Side-chain replacements in an antibody Fv against an FeS cluster biogenesis protein

The target is an FeS cluster biogenesis domain-containing protein from Carnobacteriaceae.

Target sequence: MYLTITESAQKKIETTCSRHPGQLVFYYESRIGCTCGNNGIFLLKIIQQNDPELDATISSSLGDLPVQGWSLPFLDDEMKLDYNETKSTLVLRSNSGLINDNLLILNDANQAVF

Starting antibody Fv, with the heavy chain (HC) and light chain (LC) each numbered sequentially: VH: QVQLQESGPGLVKPSETLSLTCTVSGFSISGYFLHWVRQAPGKGLEWLGVIYGEDDPEYNTPFTSRLTISVDTSKNQFSLKLSSVTAADTAVYYCARMLFGALDHWGQGTLVTVSS VL: EIVLTQSPDFQSVTPKEKVTITCRASQSVGISLHWYQQKPDQSPKLLIKHASTLESGIPSRFSGSGSGTDFTLTINSLEAEDAATYYCQQFQDYTLTFGQGTKLEIK

The two are predicted to dock like this:
């Protein structure tokens, strides 16, 4: 299981992290979705406190990212995180298709910081 | 493999400009925060400044009037110039790469002596 | 500017003992506190990132803890090769600071 992070996505992530100190993690947020019982969504978080649920890692072009181990079955073997310059959005795709076309970076208070 | 290597003159006369280059391999400098750090003999680590891509560099406050950090992406290099040096500027100079706020790779360091 | 103050400045320690080094920040840095080891005549080496995450290849006798302003580096069962100077570091708003360093010697 591998996440390729493009240079443009890396730039947005690094500049966001420089303004919002903490540990970058890959996160499955089960409370984000429609009221019709939709599944959660993968996003990034910058955490200021350790979270014991983050007990696994995803290998990436930027090193290992912490993730909830139980969420790994929802991902594919190969994934790519890119940046859409026109929409100013992070886009997560896999070899099976689009995962998240507006991937947010949240802080510990679940506020979007990107 | 990620590597950083400092190069430049090891001896600089007082009042002149100290000039160093960090040559990197195994990664593109445009994607990382890049730092200069120095260490005077027997002393602790002192941060000099940081540059990110083509953005303006940020300098540690005591050095803002004397320090210039620049990047050459075509050569995968970034550089340090410190003007008007004195004996107090004698130190080992390190370049370092930052990933998510941690300096994960360092050059081997180069000693620069300021002496008449 | 965020000031990092380490304690102690110097410690003479016996092999196999537990060693604790502290770093205190003048304002909260969350978990954005990193630890480095520097052996004589070598470059610093990243040990621990984000307060408690061990860098790849670092022995498990090293551990880190803390958040906010108070942080601890622990060496559980010191080895002779751990004689070095240890630094904490933070980076916030494009500004980096180091602690003053803690030198460990083996006796």
């Amino acid at each position: 299981m591998y996440l390729t992070i493009t240079e443009s996505a890396q730039k947005k992530i690094e500049t966001t992290c420089s303004r919002h100190p903490g540990q970058l993690v890959f996160y499955y947020e089960s409370r984000i979705g429609c009221t019709c019982g939709n599944n959660g969504i993968f996003l990034l978080k910058i955490i200021q406190q350790n979270d014991p649920e983050l007990d696994a890692t995803i290998s990436s072009s930027l090193g290992d990212l912490p993730v909830q181990g139980w969420s790994l079955p929802f991902l594919d073997d190969e994934m790519k995180l890119d940046y859409n310059e026109t929409k100013s959005t992070l886009v997560l795709r896999s070899n099976s298709g689009l995962i998240n076309d507006n991937l947010l970076i949240l802080n510990d208070a679940n506020q979007a910081v990107f | 493999q990620v590597q950083l290597q400092e190069s430049g003159p090891g001896l600089v006369k007082p009042s002149e400009t100290l000039s160093l280059t960090c040559t990197v391999s195994g990664f593109s400098i445009s994607g990382y925060f890049l730092h200069w750090v120095r260490q005077a003999p027997g002393k602790g680590l002192e941060w000099l400044g940081v540059i990110y891509g083509e953005d303006d560099p940020e300098y540690n406050t005591p050095f803002t009037s004397r320090l210039t950090i620049s990047v050459d992406t075509s050569k995968n290099q970034f550089s340090l110039k410190l003007s008007s040096v004195t004996a107090a500027d004698t130190a080992v100079y390190y370049c370092a790469r930052m990933l998510f706020g941690a300096l994960d790779h360092w050059g081997q360091g180069t000693l620069v002596t300021v002496s008449s | 500017e965020i000031v990092l103050t380490q304690s102690p400045d110097f410690q003479s320690v016996t092999p196999k003992e537990k060693v604790t080094i502290t770093c205190r920040a003048s304002q909260s840095v969350g978990i954005s506190l990193h630890w480095y080891q520097q052996k004589p005549d070598q470059s610093p080496k990243l040990l621990i990132k984000h307060a408690s995450t061990l860098e790849s290849g670092i022995p498990s006798r090293f551990s880190g803890s803390g958040s906010g302003t108070d942080f601890t580096l622990t060496i559980n069962s010191l080895e002779a090769e751990d004689a070095a100077t240890y630094y904490c570091q933070q980076f916030q708003d494009y500004t980096l600071t180091f602690g003053q360093g803690t030198k460990l010697e083996i006796k």

All structures and binding effects described here are computed, not measured.

The first mutant, HC G31V, is favored by the calculation over the starting design. Gly31, in CDR-H1, meets the target only through a hydrogen bond from its backbone to target Gln10. Valine keeps that bond and lays its side chain against Glu7 and Gln10 on a target helix, while LC Ile31 gains contact with target Gln23. Even polar residues have hydrocarbon stems, and a small branched side chain probably helps by covering them. This mutant becomes the running best.

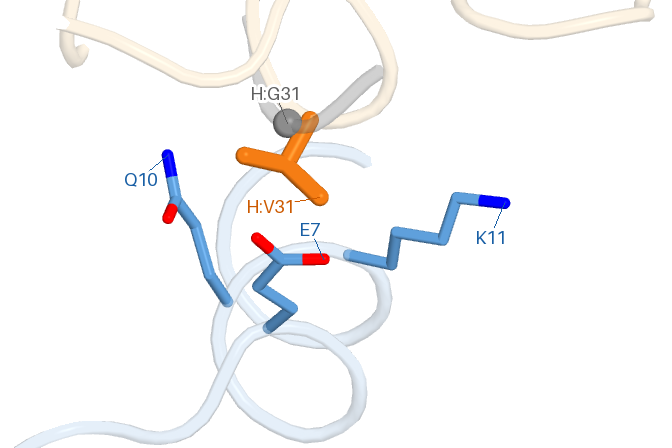
HC G31V beside target Glu7, Gln10 and Lys11, with the old side chain gray, the new one orange and the target residues blue. Dashes in these pictures mark polar contacts in a single prediction; some don't hold up in repeat predictions, and the text doesn't count them.

HC S28G is predicted to be harmless, leaving the running best as it is. Ser28 of CDR-H1 forms a hydrogen bond with target Glu7, which glycine hardly reaches, and LC Ser32 also loses its contact with target Pro21. The bond to Glu7 seems to be worth little, perhaps because water can serve both partners about as well.

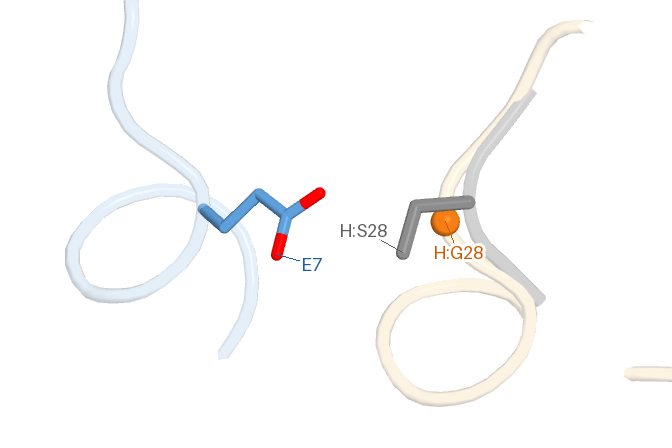
HC S28G shown with target Glu7.

HC L99R underperforms the running best in silico and is set aside. Leu99 of CDR-H3 rests against Leu62 in a target loop. Arginine still lies against that residue and adds a hydrogen bond to its backbone, so the contacts alone do not explain the decline. One possibility is that placing a charge beside a nonpolar side chain costs more here than the new bond returns.

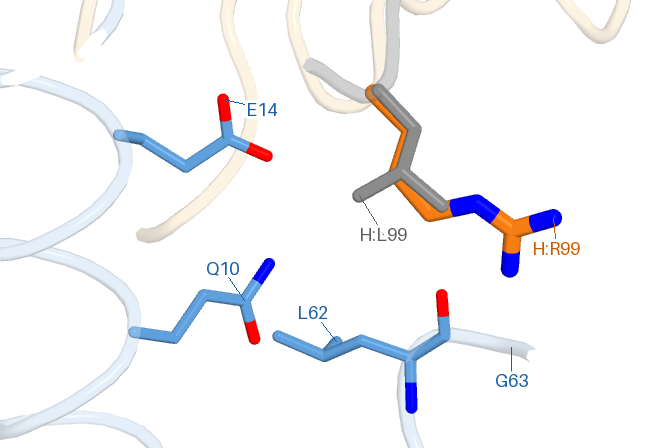
HC L99R among target Gln10, Glu14, Leu62 and Gly63.

The calculation is indifferent to LC D93G, and the aspartate stays. In CDR-L3, Asp93 makes a backbone-to-backbone hydrogen bond with target Ser18. Glycine only grazes Ser18, while elsewhere HC Phe100 picks up contact with target Cys17. Either these changes offset each other or neither matters much.

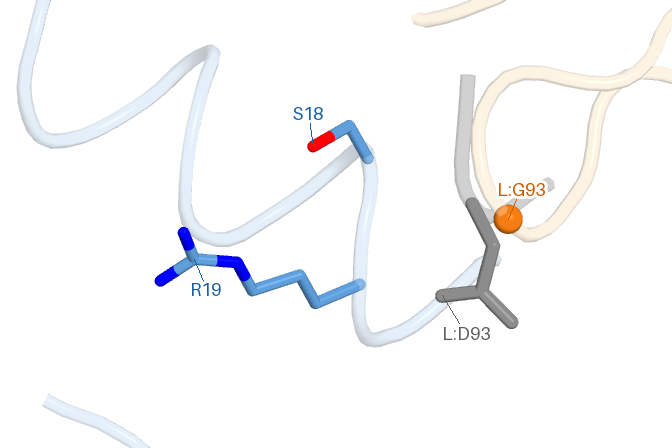
LC D93G next to target Ser18 and Arg19.

The double mutant HC Y52F + HC G101L outperforms the running best in silico. Tyr52 of CDR-H2 lies against target Lys11 and hydrogen-bonds to its backbone; phenylalanine, lacking the hydroxyl, gives up that bond and contacts both Lys11 and Glu14. In CDR-H3, Gly101 has no lasting contact, whereas leucine reaches target Cys17 and Pro21. Neighboring HC Phe100 loses its contact with target Ile13. Filling space beside a cysteine and a proline with hydrocarbon is a plausible gain, but the replacements arrive together, so neither can take the credit alone. Both are carried forward.

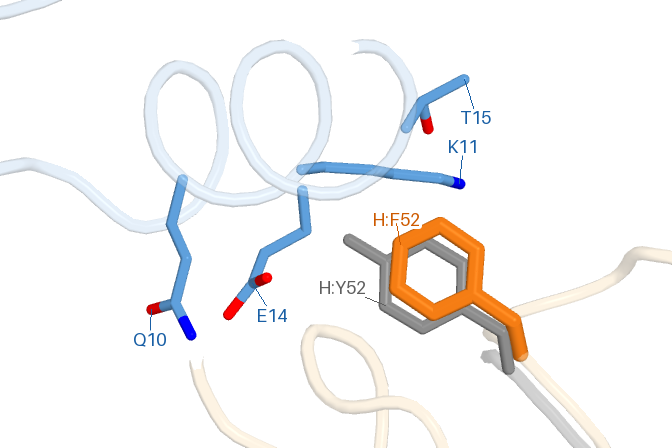
HC Y52F alongside target Gln10, Lys11, Glu14 and Thr15.

HC V31N + HC F52Y is disfavored by the calculation, so Val31 and Phe52 remain. Asparagine keeps the backbone hydrogen bond to target Gln10 and the contact with Glu7, but no longer nestles against Gln10. The restored tyrosine touches target Lys11 but loses Glu14. Both replacements add polarity and reduce packing along the helix, which suggests that this face suits nonpolar partners despite its charges. How the harm divides between them is unknown.

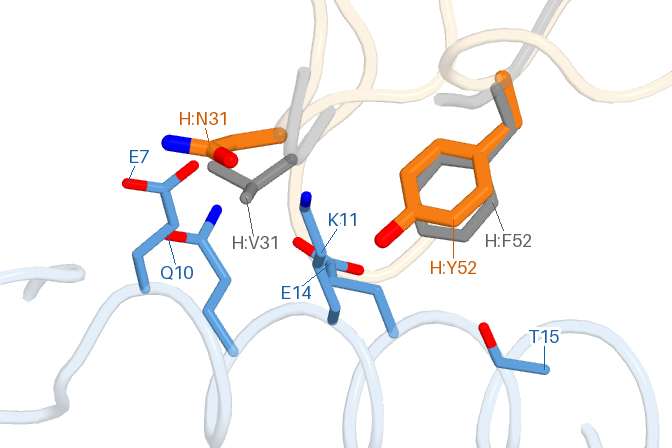
HC V31N + HC F52Y with target Glu7, Gln10, Lys11, Glu14 and Thr15.

LC S52T performs about as well as the running best in silico and is not adopted. Ser52 of CDR-L2 hydrogen-bonds to Asn50 in a target loop. Threonine also carries a hydroxyl, yet makes only glancing contact with Asn50. Since the bond disappears without apparent cost, it probably contributes little.

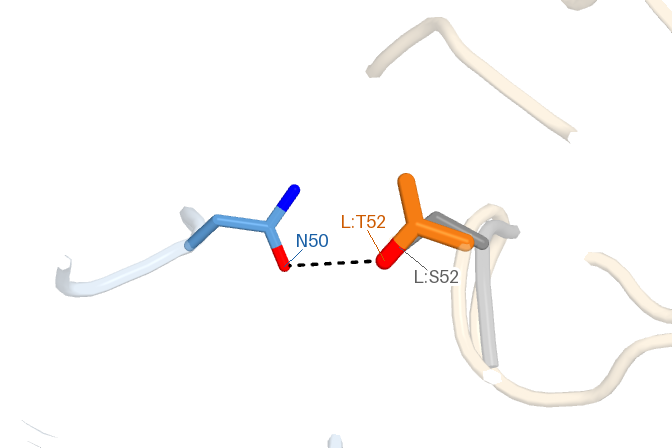
LC S52T near target Asn50.

HC F100L is predicted to be helpful and joins the running best. Phe100 of CDR-H3 sits against target Glu14, Leu24 and Leu62, where a helix, a strand and a loop come together, and its backbone hydrogen-bonds to Glu14. Leucine preserves that bond and the contacts with both target leucines, giving up only the packing against Glu14. No new contact accounts for the gain. A smaller, more flexible side chain may simply fit this hydrophobic site more comfortably than a rigid ring.

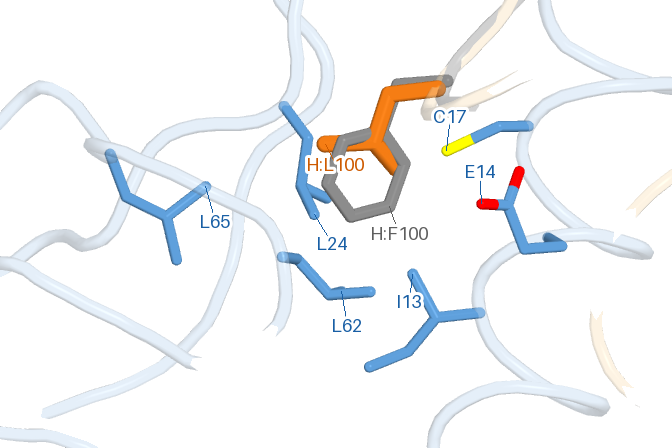
HC F100L amid target Ile13, Glu14, Cys17, Leu24, Leu62 and Leu65.

LC D93G, now made in the updated running best, is neutral in the calculation and is not kept. In this background Asp93 forms a salt bridge with target Arg19 as well as its backbone bond with Ser18. Glycine retains the backbone bond but cannot make the bridge, and LC Ser52 loses its hydrogen bond to target Asn50. Salt bridges often yield little net benefit, because both charges must shed water to pair, and that may apply here.

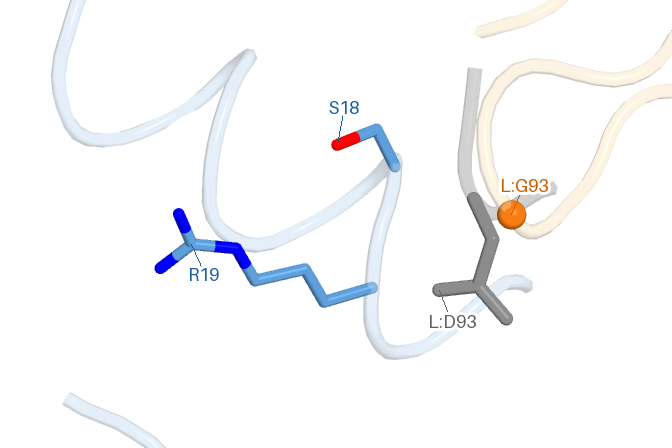
LC D93G shown with target Ser18 and Arg19.

LC D93L is predicted to be harmless too, and the running best is unchanged. Leucine holds the backbone bond with target Ser18 and forfeits the salt bridge to Arg19. With acidic, minimal and bulky nonpolar residues all faring alike, the side chain at LC position 93 appears to matter little.

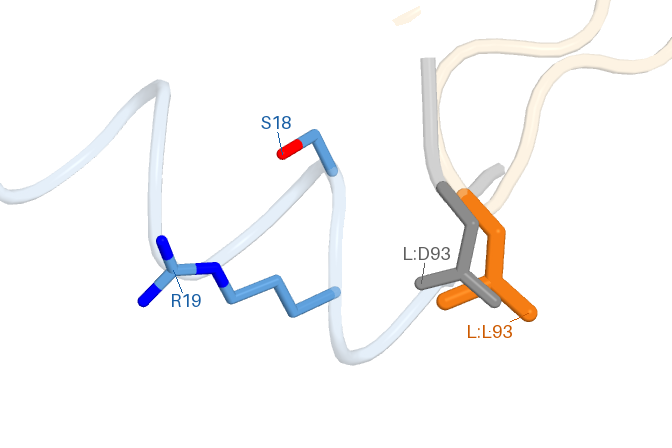
LC D93L beside target Ser18 and Arg19.

HC L99R + LC I31L comes out level with the running best in silico, and neither replacement is retained. Arginine contacts target Leu62 as leucine does, this time without a hydrogen bond. In CDR-L1, Ile31 spans target Gln23, Ile47, Gln48 and Gln49; leucine covers the same residues and adds Gly22. The bond from LC Ser52 to target Asn50 is lost. Because HC L99R alone is disfavored in an earlier background, the LC leucine may be compensating, or the remodeled CDR-H3 may tolerate arginine better. This pair cannot distinguish the two explanations.

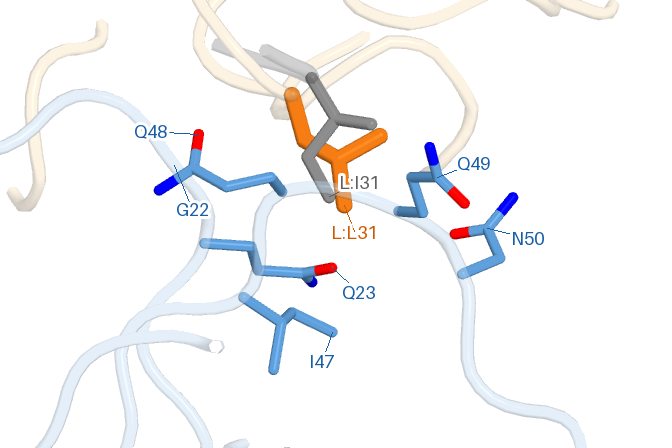
LC I31L among target Gly22, Gln23, Ile47, Gln48, Gln49 and Asn50.

LC S52H is neither favored nor disfavored by the calculation, so serine stays. Histidine trades the hydrogen bond to target Asn50 for packing against the same residue. This CDR-L2 position evidently has room for a ring, but seems to gain nothing from it.

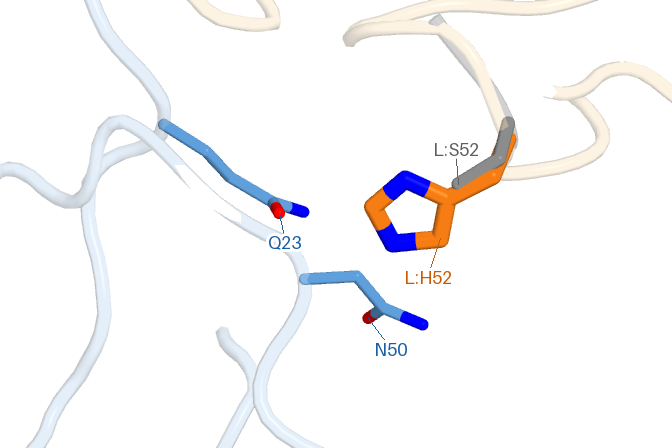
LC S52H next to target Gln23 and Asn50.

HC L100D + LC D93S is predicted to be very harmful and is discarded. Aspartate at HC position 100 hydrogen-bonds to the backbone of target Leu24, but loses the packing against Leu24 and Leu62 and the backbone bond to Glu14. Serine at LC position 93 only brushes target Ser18, without the backbone bond or the Arg19 salt bridge. Elsewhere, LC His50 gains a hydrogen bond to the backbone of target Gly22, and LC Ile31 loses contact with Gln23. Given the tolerance of LC position 93 to other replacements, a charge in the hydrophobic site is the likelier cause, although neither replacement is tested alone.

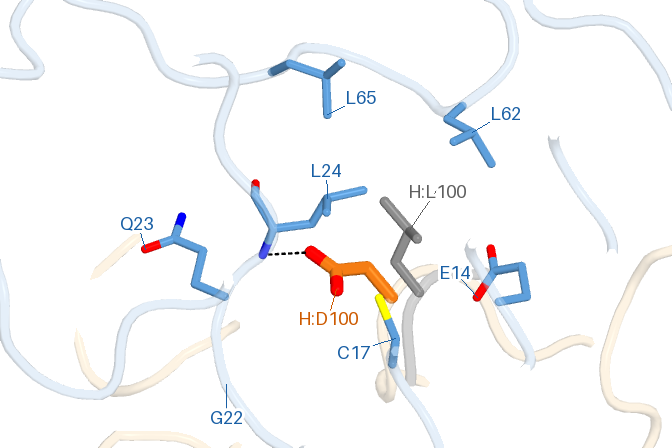
HC L100D with target Glu14, Cys17, Gly22, Gln23, Leu24, Leu62 and Leu65.

HC M98Y underperforms by a wide margin in silico, and methionine is retained. At this CDR-H3 position, both residues make only marginal contact with target Glu14. The losses appear on the other chain, where LC Ile31 parts from target Ile47 and Gln49, and LC Thr53 loses its hydrogen bond to Gln23. The direct contacts do not explain this. The bulky ring may disturb the shape of CDR-H3 or the pairing of the two chains, shifting the LC relative to the target.

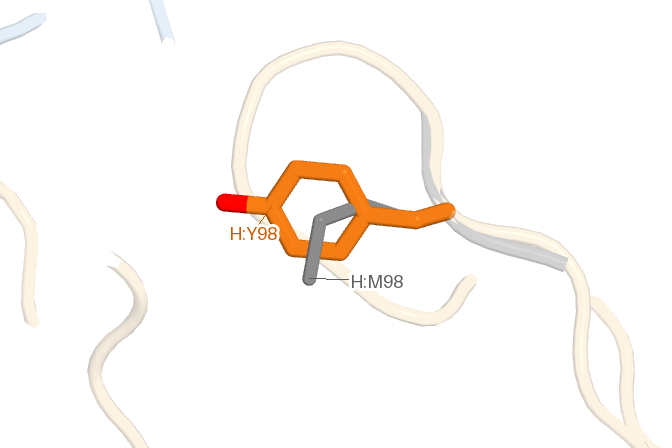
HC M98Y, with no target residue near enough to be drawn.

LC S52T, repeated in the current running best, makes no appreciable difference to the prediction and is left out. Threonine again replaces the hydrogen bond to target Asn50 with a faint touch. Seeing this in two backgrounds strengthens the inference that the bond is dispensable.

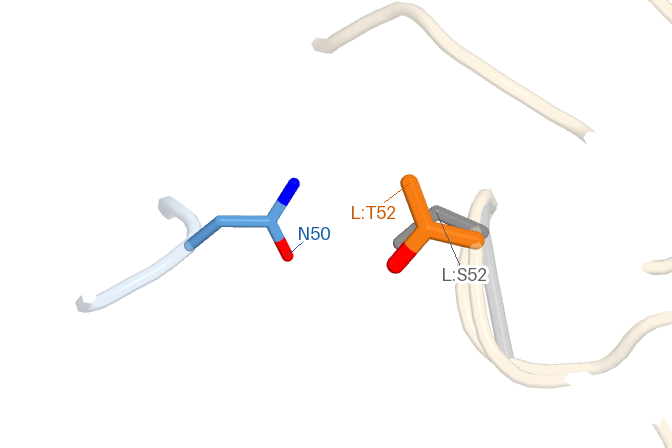
LC S52T shown with target Asn50.

The calculation disfavors HC Y32Q + LC Q92V, and the running best stands. In CDR-H1, Tyr32 skims target Gln10 and Ser61, and glutamine is just as loosely placed by Gln10 and Glu14. In CDR-L3, glutamine and valine at position 92 both lie against target Pro21. The contacts therefore offer no clear explanation. The tyrosine might support nearby loops, or the branched valine might suit its own loop poorly, but the two effects cannot be separated.

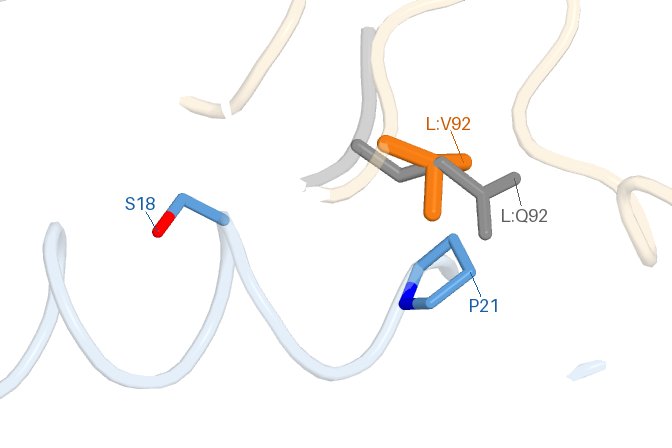
LC Q92V beside target Ser18 and Pro21.

The best design of the series carries HC G31V + HC Y52F + HC F100L + HC G101L, with the LC unchanged. It far outperforms the starting design in silico, and its interface is predicted with confidence.

Final sequence: VH: QVQLQESGPGLVKPSETLSLTCTVSGFSISVYFLHWVRQAPGKGLEWLGVIFGEDDPEYNTPFTSRLTISVDTSKNQFSLKLSSVTAADTAVYYCARMLLLALDHWGQGTLVTVSS VL: EIVLTQSPDFQSVTPKEKVTITCRASQSVGISLHWYQQKPDQSPKLLIKHASTLESGIPSRFSGSGSGTDFTLTINSLEAEDAATYYCQQFQDYTLTFGQGTKLEIK

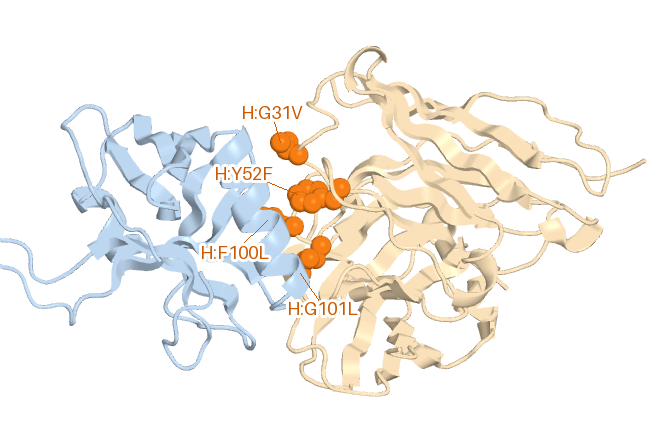
The whole final complex, with the target pale blue, the binder pale orange and the side chains that differ from the start as orange spheres.

Against this target, the predictions favor a nonpolar CDR-H3 surface, with HC Leu99 on target Leu62, HC Leu100 on Leu24 and Leu62, and HC Leu101 on Cys17 and Pro21. At HC position 100, leucine is preferred to phenylalanine. Along the target helix, they favor a small hydrophobic residue, valine, at HC position 31, and phenylalanine at HC position 52, though the evidence for Phe52 and Leu101 comes from paired replacements. The backbones of HC residues 31 and 100 supply hydrogen bonds to target Gln10 and Glu14.

The modeled interface also places the aromatic HC Phe33, LC Phe91 and LC Tyr94 around target Ser18, and LC His50 and Thr53 at Gln23, although none of these is varied. LC Ile31 covers target Gln23 and Ile47 through Gln49, where leucine may also serve. HC position 28 and LC positions 52 and 93 tolerate the single replacements tried, so their polar side-chain contacts appear optional.

The predictions argue against charge in the hydrophobic patch: aspartate at HC position 100 belongs to a strongly disfavored pair, and arginine at HC position 99 is disfavored alone. They also favor keeping methionine over tyrosine at HC position 98, although it scarcely meets the target, and avoiding the combination HC Y32Q + LC Q92V.